Designing an Antibody Fv Against an HTH cro/C1-Type Domain

The target is a bacterial protein containing a helix-turn-helix (HTH) domain of the cro/C1 type. The site lies on its N-terminal helices, the turn between them and a short stretch farther along the chain.

Target sequence: MGEMKLGSRIRELREQMGLSQAQLASHAHVSQGYLCQLEREEVKNPSAAILLRLASSLYVDPHELLDAAGYTPVRSVSRKGGNNYEAKVDPDLLKFLADLSQEQQRYILLLLESMEQRLDTLPKR

Starting Fv: VH: DVQLQESGPGLVKPSQSLSLTCTVTGYSLTIPVAHNWIRQFPGNKLEWMGYIVTEELLGYNPSLKSRISITRDTSKNQFFLQLNSVTTEDTATYYCAIKRNKTFYWGQGTLVTVSA VL: DIVLTQSPTIMSVSPGEKVTLTCSASSSISSDDLYWYQQKPGSSPKVWIYSASKLESGVPARFSGSGSGTSYSLTISSMEAEDAASYFCLQTYSEPLTFGGGTKLELK

A model of the two together, with the target as the first chain:
Amino acid sequence: MGEMKLGSRIRELREQMGLSQAQLASHAHVSQGYLCQLEREEVKNPSAAILLRLASSLYVDPHELLDAAGYTPVRSVSRKGGNNYEAKVDPDLLKFLADLSQEQQRYILLLLESMEQRLDTLPKR
Amino acid sequence: DVQLQESGPGLVKPSQSLSLTCTVTGYSLTIPVAHNWIRQFPGNKLEWMGYIVTEELLGYNPSLKSRISITRDTSKNQFFLQLNSVTTEDTATYYCAIKRNKTFYWGQGTLVTVSA
Amino acid sequence: DIVLTQSPTIMSVSPGEKVTLTCSASSSISSDDLYWYQQKPGSSPKVWIYSASKLESGVPARFSGSGSGTSYSLTISSMEAEDAASYFCLQTYSEPLTFGGGTKLELK
């Protein structure tokens, strides 16, 4: 009732910027047909990656689109004691993240934290 | 209130560059909104020339792509049109405009005549 | 490029008559992306109708818009002197954004 559906929110933000579907789709690297379907609420489970690209092109906090799509953000977790940076991180992942804004990185971390149970089932090696 | 005002030379010689400034009042250019240049030829035909939101999000009419550049200076709250290698066919009234919530807000327009 | 065709270039209408202006697109567009502009001599164009059928604030109720696909129209139920102007359609469905050639509406 007070929450706008994802497609309607994307359309509203695009129109506030004065962009056509073609202009937004081109900048966000999605097809115009997919964006049209998304704005019409015809896409059931749009991927988080597409929503992050759209949020970047719409100059909005990714939380606005992720919430509308049903992704639940994980609250920040306070760290007790110092966690050292000695844990190794995949260098391809570091390069990918370095090209994102700090806000985008923060929301990727929230998404990863919400998926923490699945990560714990993966091999550590 | 939002106001847009075009300024620049009214006369340009063929083969030179046409440079116009749009000065915005009533909002900050840092707000992500498409800022457009549109021109109207003698005989009333209108042509969309291109737009800018940011240096990373802009686009041009393909008919002008090799000659046109649209830029902005957010510290002055201005955006700019440059059209290179003009001919007499570029004589027109030039408008800056924003589109927001399906509405265009237009400046008053400035006539640019291209003549030897 | 989507071509918008408005014909005739000039239309003369008596006061009180119904006026219908047409805009034909070379390929189908969304009605949400079809606009009508009014322009009087010496002034910049003003949005008159947006999304094919929705009146901009301050536009008299005698104006209406309709259409879909490739065929759109603007109607004035009863012509008044202040309605004499040039009317342009605009599509924002695909780049480049394109305008119709306009119809000059004159009072007889």

All structures and binding outcomes here come from computation, and none from experiment. HC and LC denote the binder's heavy and light chains, each numbered sequentially. Every variant is built on and compared with the template, the best design so far.

At the outset, the HC loops meet target Glu15 through Leu19, Gln23, His27 and Tyr59. The LC reaches target Arg11, Gln23 and Gln32.

Variant 1. Glutamine goes in place of HC Leu57, a CDR-H2 residue resting against target His27. The modelled interaction gets stronger, and this becomes the template. Glutamine keeps that contact and hydrogen-bonds to target Tyr59 and the backbone of target Ser57. These bonds, which leucine's side chain cannot make, probably outweigh some lost CDR-H3 contacts.

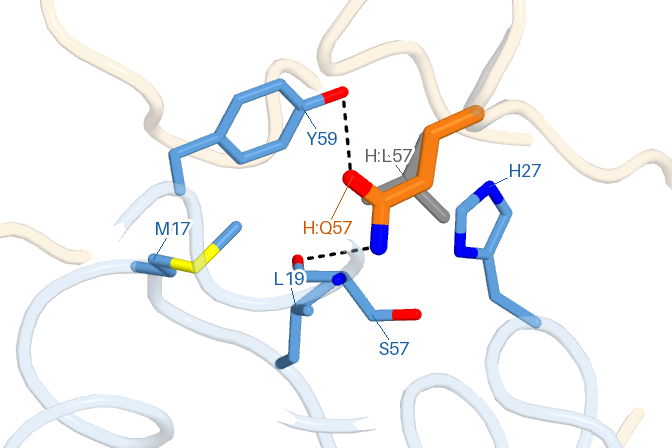
Glutamine in place of HC Leu57 near target His27, Ser57 and Tyr59, with the old side chain gray, the new one orange and target residues blue. The close-ups each come from a single predicted structure, whose polar contacts are dashed; some don't hold up in repeat predictions, and the text doesn't count them.

Variant 2. Asparagine goes in place of HC Tyr51, which lies against target Leu19 and Gln23 from CDR-H2. The calculation heavily disfavors it. Asparagine only grazes Gln23, and HC Gln57 loses its bond to target Ser57. A small polar group seems poorly suited to the space beside a leucine.

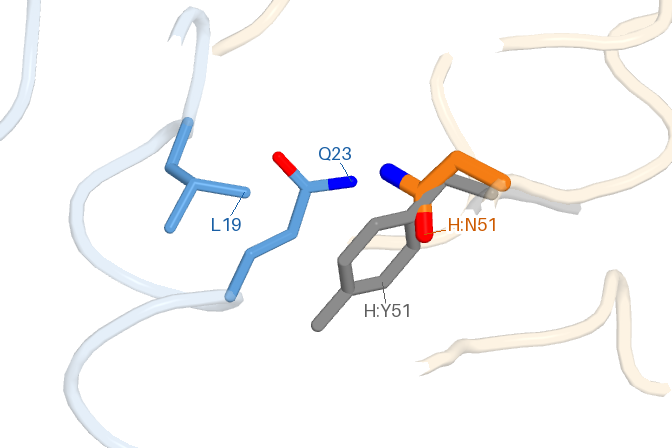
Asparagine in place of HC Tyr51, with target Leu19 and Gln23.

Variant 3. Two edits come together: valine in place of LC Asp33 in CDR-L1, and leucine in place of LC Tyr93 in CDR-L3. The aspartate brushes target Gln21, while the tyrosine's backbone bonds to target Gln32. The modelled interaction gets much weaker. Valine makes no lasting contact, and leucine loses the bond, only skimming target Gln21, Ala22 and Gln32. Either edit could be responsible.

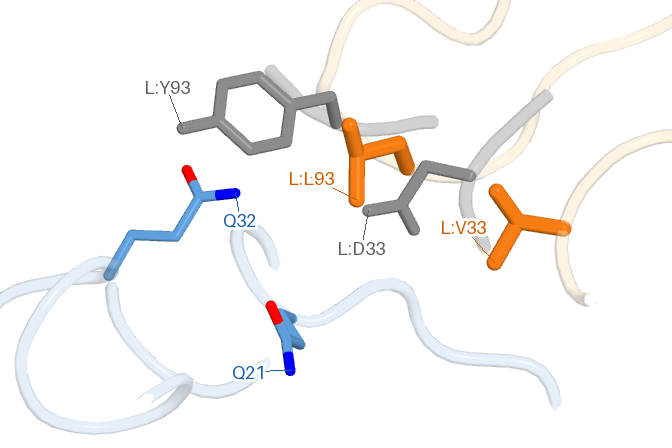
Valine in place of LC Asp33 and leucine in place of LC Tyr93, with target Gln21 and Gln32.

Variant 4. Arginine goes in place of HC Glu56, whose backbone hydrogen-bonds to target His27 from CDR-H2. The prediction is essentially unchanged, so the template stays. The bond survives the charge reversal, presumably because it does not involve the side chain.

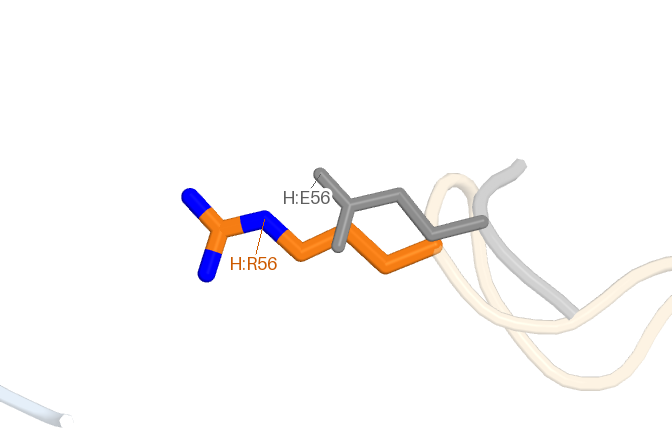
Arginine in place of HC Glu56, with no target residue near enough to draw.

Variant 5. Arginine goes in place of HC Lys99, a CDR-H3 residue in faint contact with target Gln16, Met17 and Gly18. The calculation favors this edit, and it is carried forward. Arginine settles against Gly18 and bonds to its backbone, while bonds return from HC Asn101 to target Glu15 and from LC Glu95 to target Gln23. The broad guanidinium group probably reaches the exposed backbone of this turn better than lysine's amine.

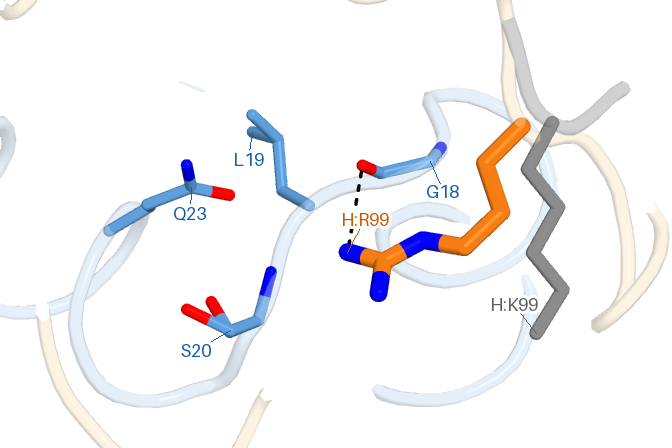
Arginine in place of HC Lys99, with target Gly18, Leu19, Ser20 and Gln23.

Variant 6. Tyrosine goes in place of LC Glu95, which both touches and hydrogen-bonds to target Gln23 from CDR-L3. The modelled interaction weakens. The ring still lies against Gln23 but loses the bond, suggesting that this polar spot needs a well-placed acceptor more than bulk.

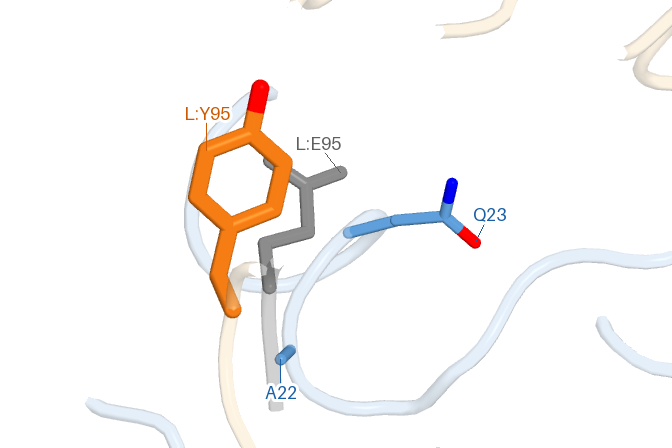
Tyrosine in place of LC Glu95, with target Ala22 and Gln23.

Variant 7. Lysine goes in place of HC His35, a CDR-H1 residue with no consistent target contact. The calculation is indifferent, and histidine stays. Lysine does not engage the target either, which likely explains the result.

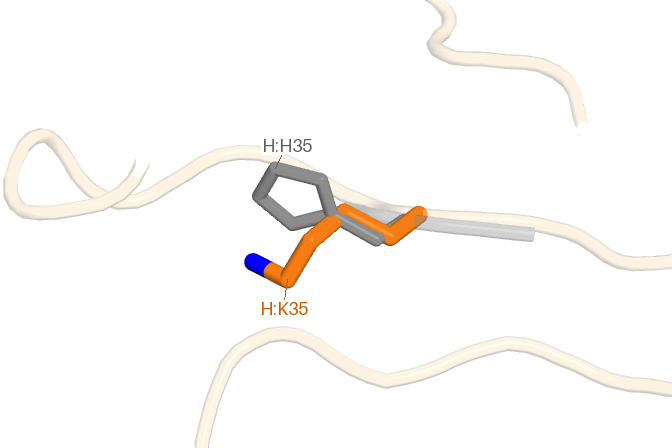
Lysine in place of HC His35, with no target residue near enough to draw.

Variant 8. Phenylalanine goes in place of HC Gln57, and valine in place of LC Pro96 in CDR-L3. The glutamine touches target His27 and bonds to the target Ser57 backbone; the proline has no regular contact. The modelled interaction strengthens, and both edits enter the template. Phenylalanine nestles among target Leu19, His27, Ser57 and Tyr59. Valine stays off the target, but its neighbors change: the LC Ser94 backbone bonds to target Ser20, and LC Glu95 now bonds to target Ser26 and, through its backbone, to Gln23. Ring packing and a resettled loop could each contribute.

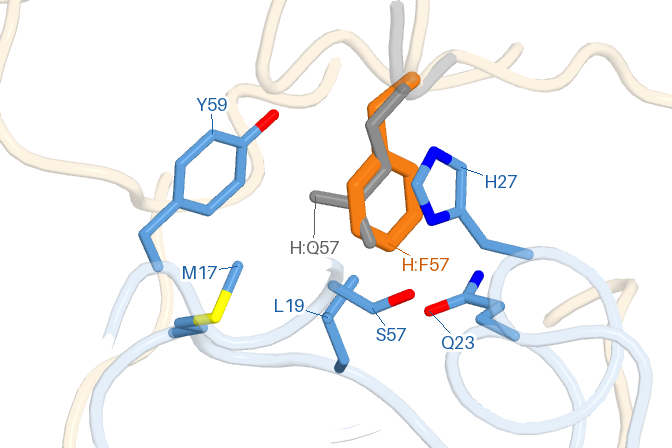
Phenylalanine in place of HC Gln57, with target Leu19, His27, Ser57 and Tyr59.

Variant 9. Histidine goes in place of HC Phe57, the ring amid target Leu19, His27, Ser57 and Tyr59. Predicted binding holds level, and phenylalanine is retained. Histidine contacts His27 and Tyr59 and hydrogen-bonds to the latter, perhaps making up for its narrower packing.

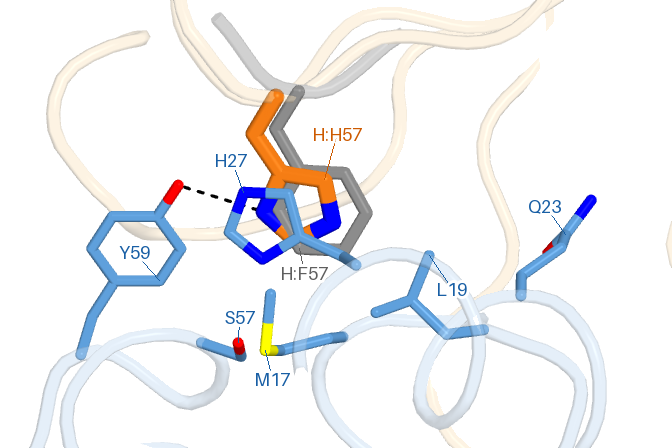
Histidine in place of HC Phe57, with target Leu19, His27, Ser57 and Tyr59.

Variant 10. Leucine goes in place of HC Tyr51, which still rests on target Leu19 and Gln23. The calculation finds little difference, so tyrosine remains. Leucine touches both only lightly, so lost contact alone does not explain the asparagine result. Hydrophobic bulk may be what matters, although the template has changed since that variant.

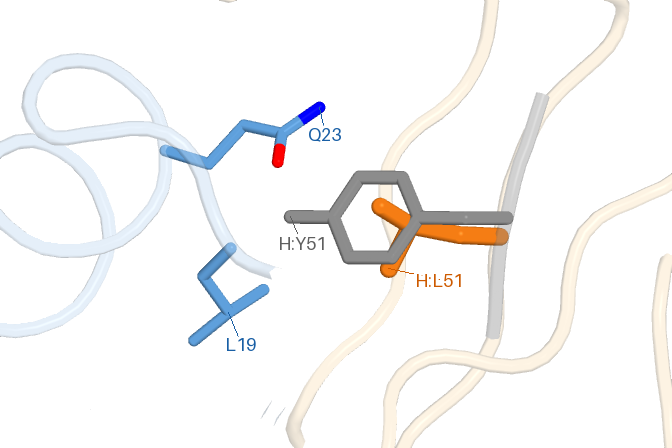
Leucine in place of HC Tyr51, with target Leu19 and Gln23.

Variant 11. Isoleucine goes in place of HC Pro32, which sits against target Met17 and Tyr59 from CDR-H1. The modelled interaction is about the same, and proline stays. Isoleucine covers the same two residues, apparently an equivalent nonpolar surface.

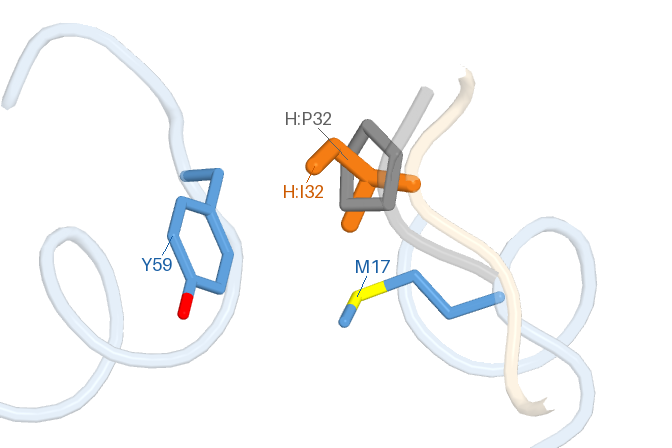
Isoleucine in place of HC Pro32, with target Met17 and Tyr59.

Variant 12. Methionine goes in place of LC Tyr93, whose backbone bonds to target Gln32. The outcome is neutral, and the template stands. Methionine preserves that bond and adds a main-chain bond to target Ala22. The ring thus seems dispensable, though this does not settle which edit hurt variant 3.

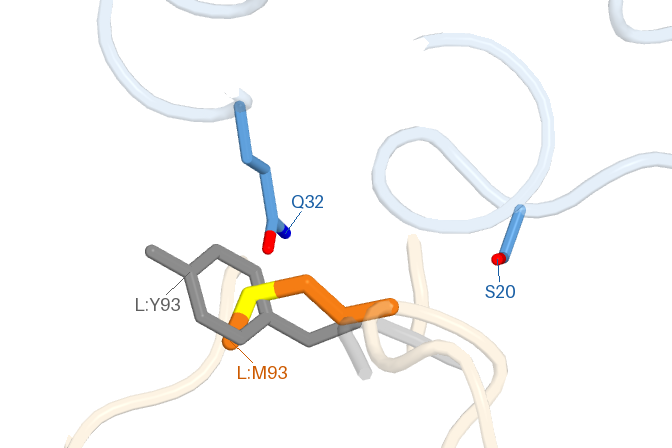
Methionine in place of LC Tyr93, with target Ser20 and Gln32.

Variant 13. Arginine goes in place of HC Tyr51, the neighbor of target Leu19 and Gln23, and lysine in place of HC Arg99, which touches and bonds to target Gly18. The pair is strongly disfavored by the calculation. Arg51 contacts only Gln23, and Lys99 touches Gly18 without the bond. Both losses fit earlier variants, but their shares cannot be separated.

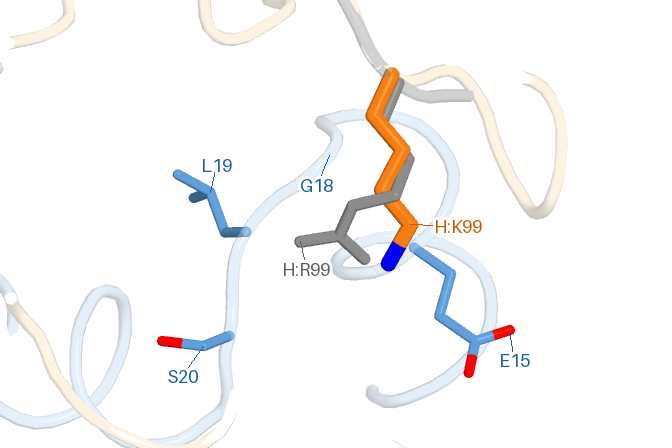
Lysine in place of HC Arg99, with target Glu15, Gly18, Leu19 and Ser20.

Variant 14. Tyrosine goes in place of HC Pro32, beside target Met17 and Tyr59. The prediction hardly moves, and proline is kept. Tyrosine contacts Tyr59 but not Met17, so this position appears tolerant of shape.

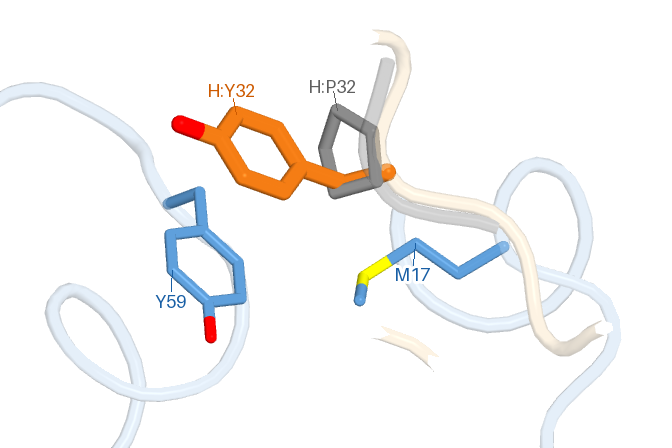
Tyrosine in place of HC Pro32, with target Met17 and Tyr59.

Variant 15. Glutamate goes in place of LC Ser94, whose backbone bonds to target Ser20. The calculation shows no clear preference, leaving serine in the template. The bond persists and the carboxylate finds no target partner, which probably accounts for the tie.

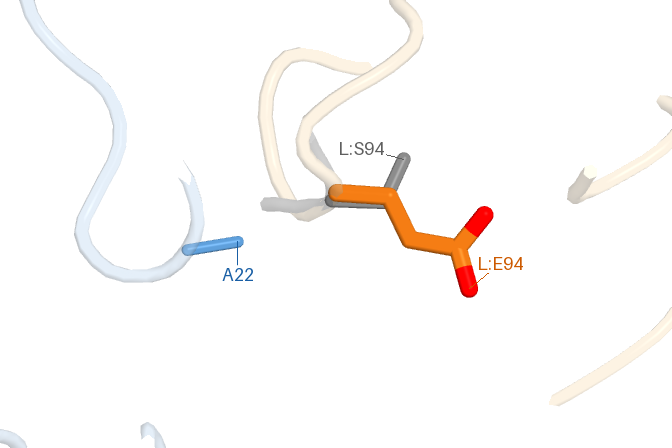
Glutamate in place of LC Ser94, with target Ala22.

Variant 16. Glutamine goes in place of HC Glu56, whose backbone bonds to target His27, and serine in place of HC Phe57, which contacts target Leu19, His27, Ser57 and Tyr59. The modelled interaction gets weaker. Gln56 loses steady contact and the serine merely brushes His27 and Tyr59, though HC Tyr51 gains a bond to His27. Since position 56 tolerates arginine, the missing ring is the likelier cause, but it is not tested alone.

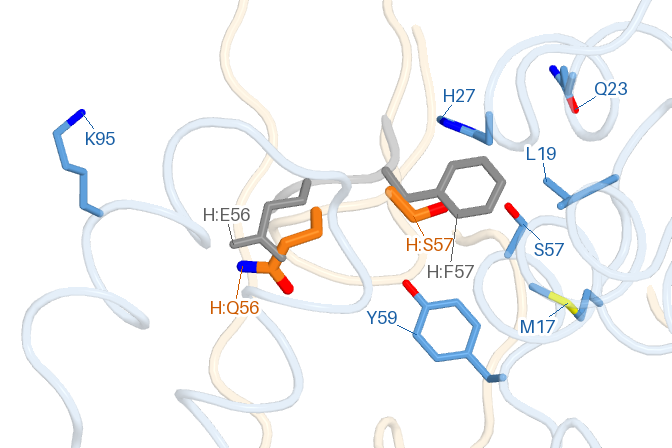
Glutamine in place of HC Glu56 and serine in place of HC Phe57, with target Leu19, His27, Ser57 and Tyr59.

Variant 17. Glutamate goes in place of HC Val53, a CDR-H2 residue lightly touching target Met17, Leu19 and Tyr59. The calculation disfavors it. Glutamate presses against Met17 and bonds to Tyr59, while HC Thr54 loses its packing on that ring. Placing a charge in this largely nonpolar patch may cost more than the bond returns.

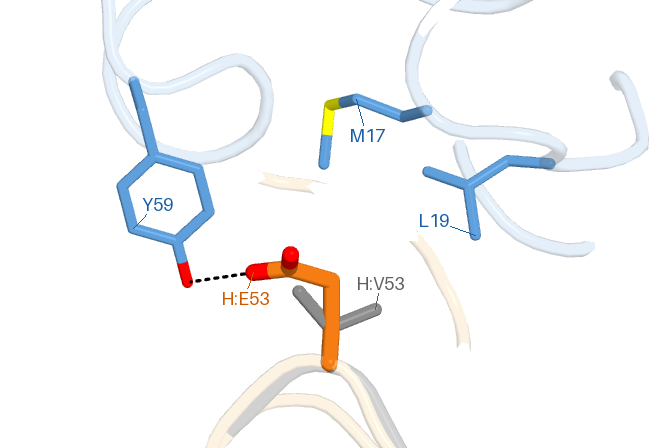
Glutamate in place of HC Val53, with target Met17, Leu19 and Tyr59.

The best design overall is variant 8, which carries HC Phe57, HC Arg99 and LC Val96. Its modelled interaction is much stronger than that of the starting Fv, and its interface is confidently predicted.

Final Fv: VH: DVQLQESGPGLVKPSQSLSLTCTVTGYSLTIPVAHNWIRQFPGNKLEWMGYIVTEEFLGYNPSLKSRISITRDTSKNQFFLQLNSVTTEDTATYYCAIRRNKTFYWGQGTLVTVSA VL: DIVLTQSPTIMSVSPGEKVTLTCSASSSISSDDLYWYQQKPGSSPKVWIYSASKLESGVPARFSGSGSGTSYSLTISSMEAEDAASYFCLQTYSEVLTFGGGTKLELK

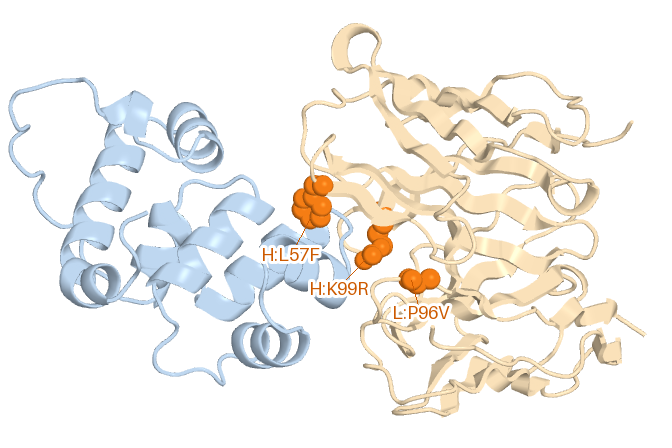
The final complex, with the target pale blue, the binder pale orange and side chains that differ from the start as orange spheres.

The predictions favor a binder that covers the patch around target Met17, Leu19, His27 and Tyr59 with uncharged side chains. That means a ring, phenylalanine or histidine, at HC 57, a bulky hydrophobic residue at HC 51, and valine over glutamate at HC 53. On the polar side, they favor arginine at HC 99 for the target Gly18 backbone and glutamate at LC 95 for target Gln23 and Ser26. Salt bridges from HC Lys102 to target Glu15 and from LC Asp32 to target Arg11 appear in both the starting and final models, but neither residue is varied.

HC 32, 35 and 56 and LC 93 and 94 accept the single edits tried, the last three apparently because they bond through their backbones. The predictions argue against asparagine at HC 51, glutamate at HC 53 and tyrosine at LC 95. They also warn against three pairings: LC Val33 with Leu93, HC Arg51 with Lys99, and HC Gln56 with Ser57.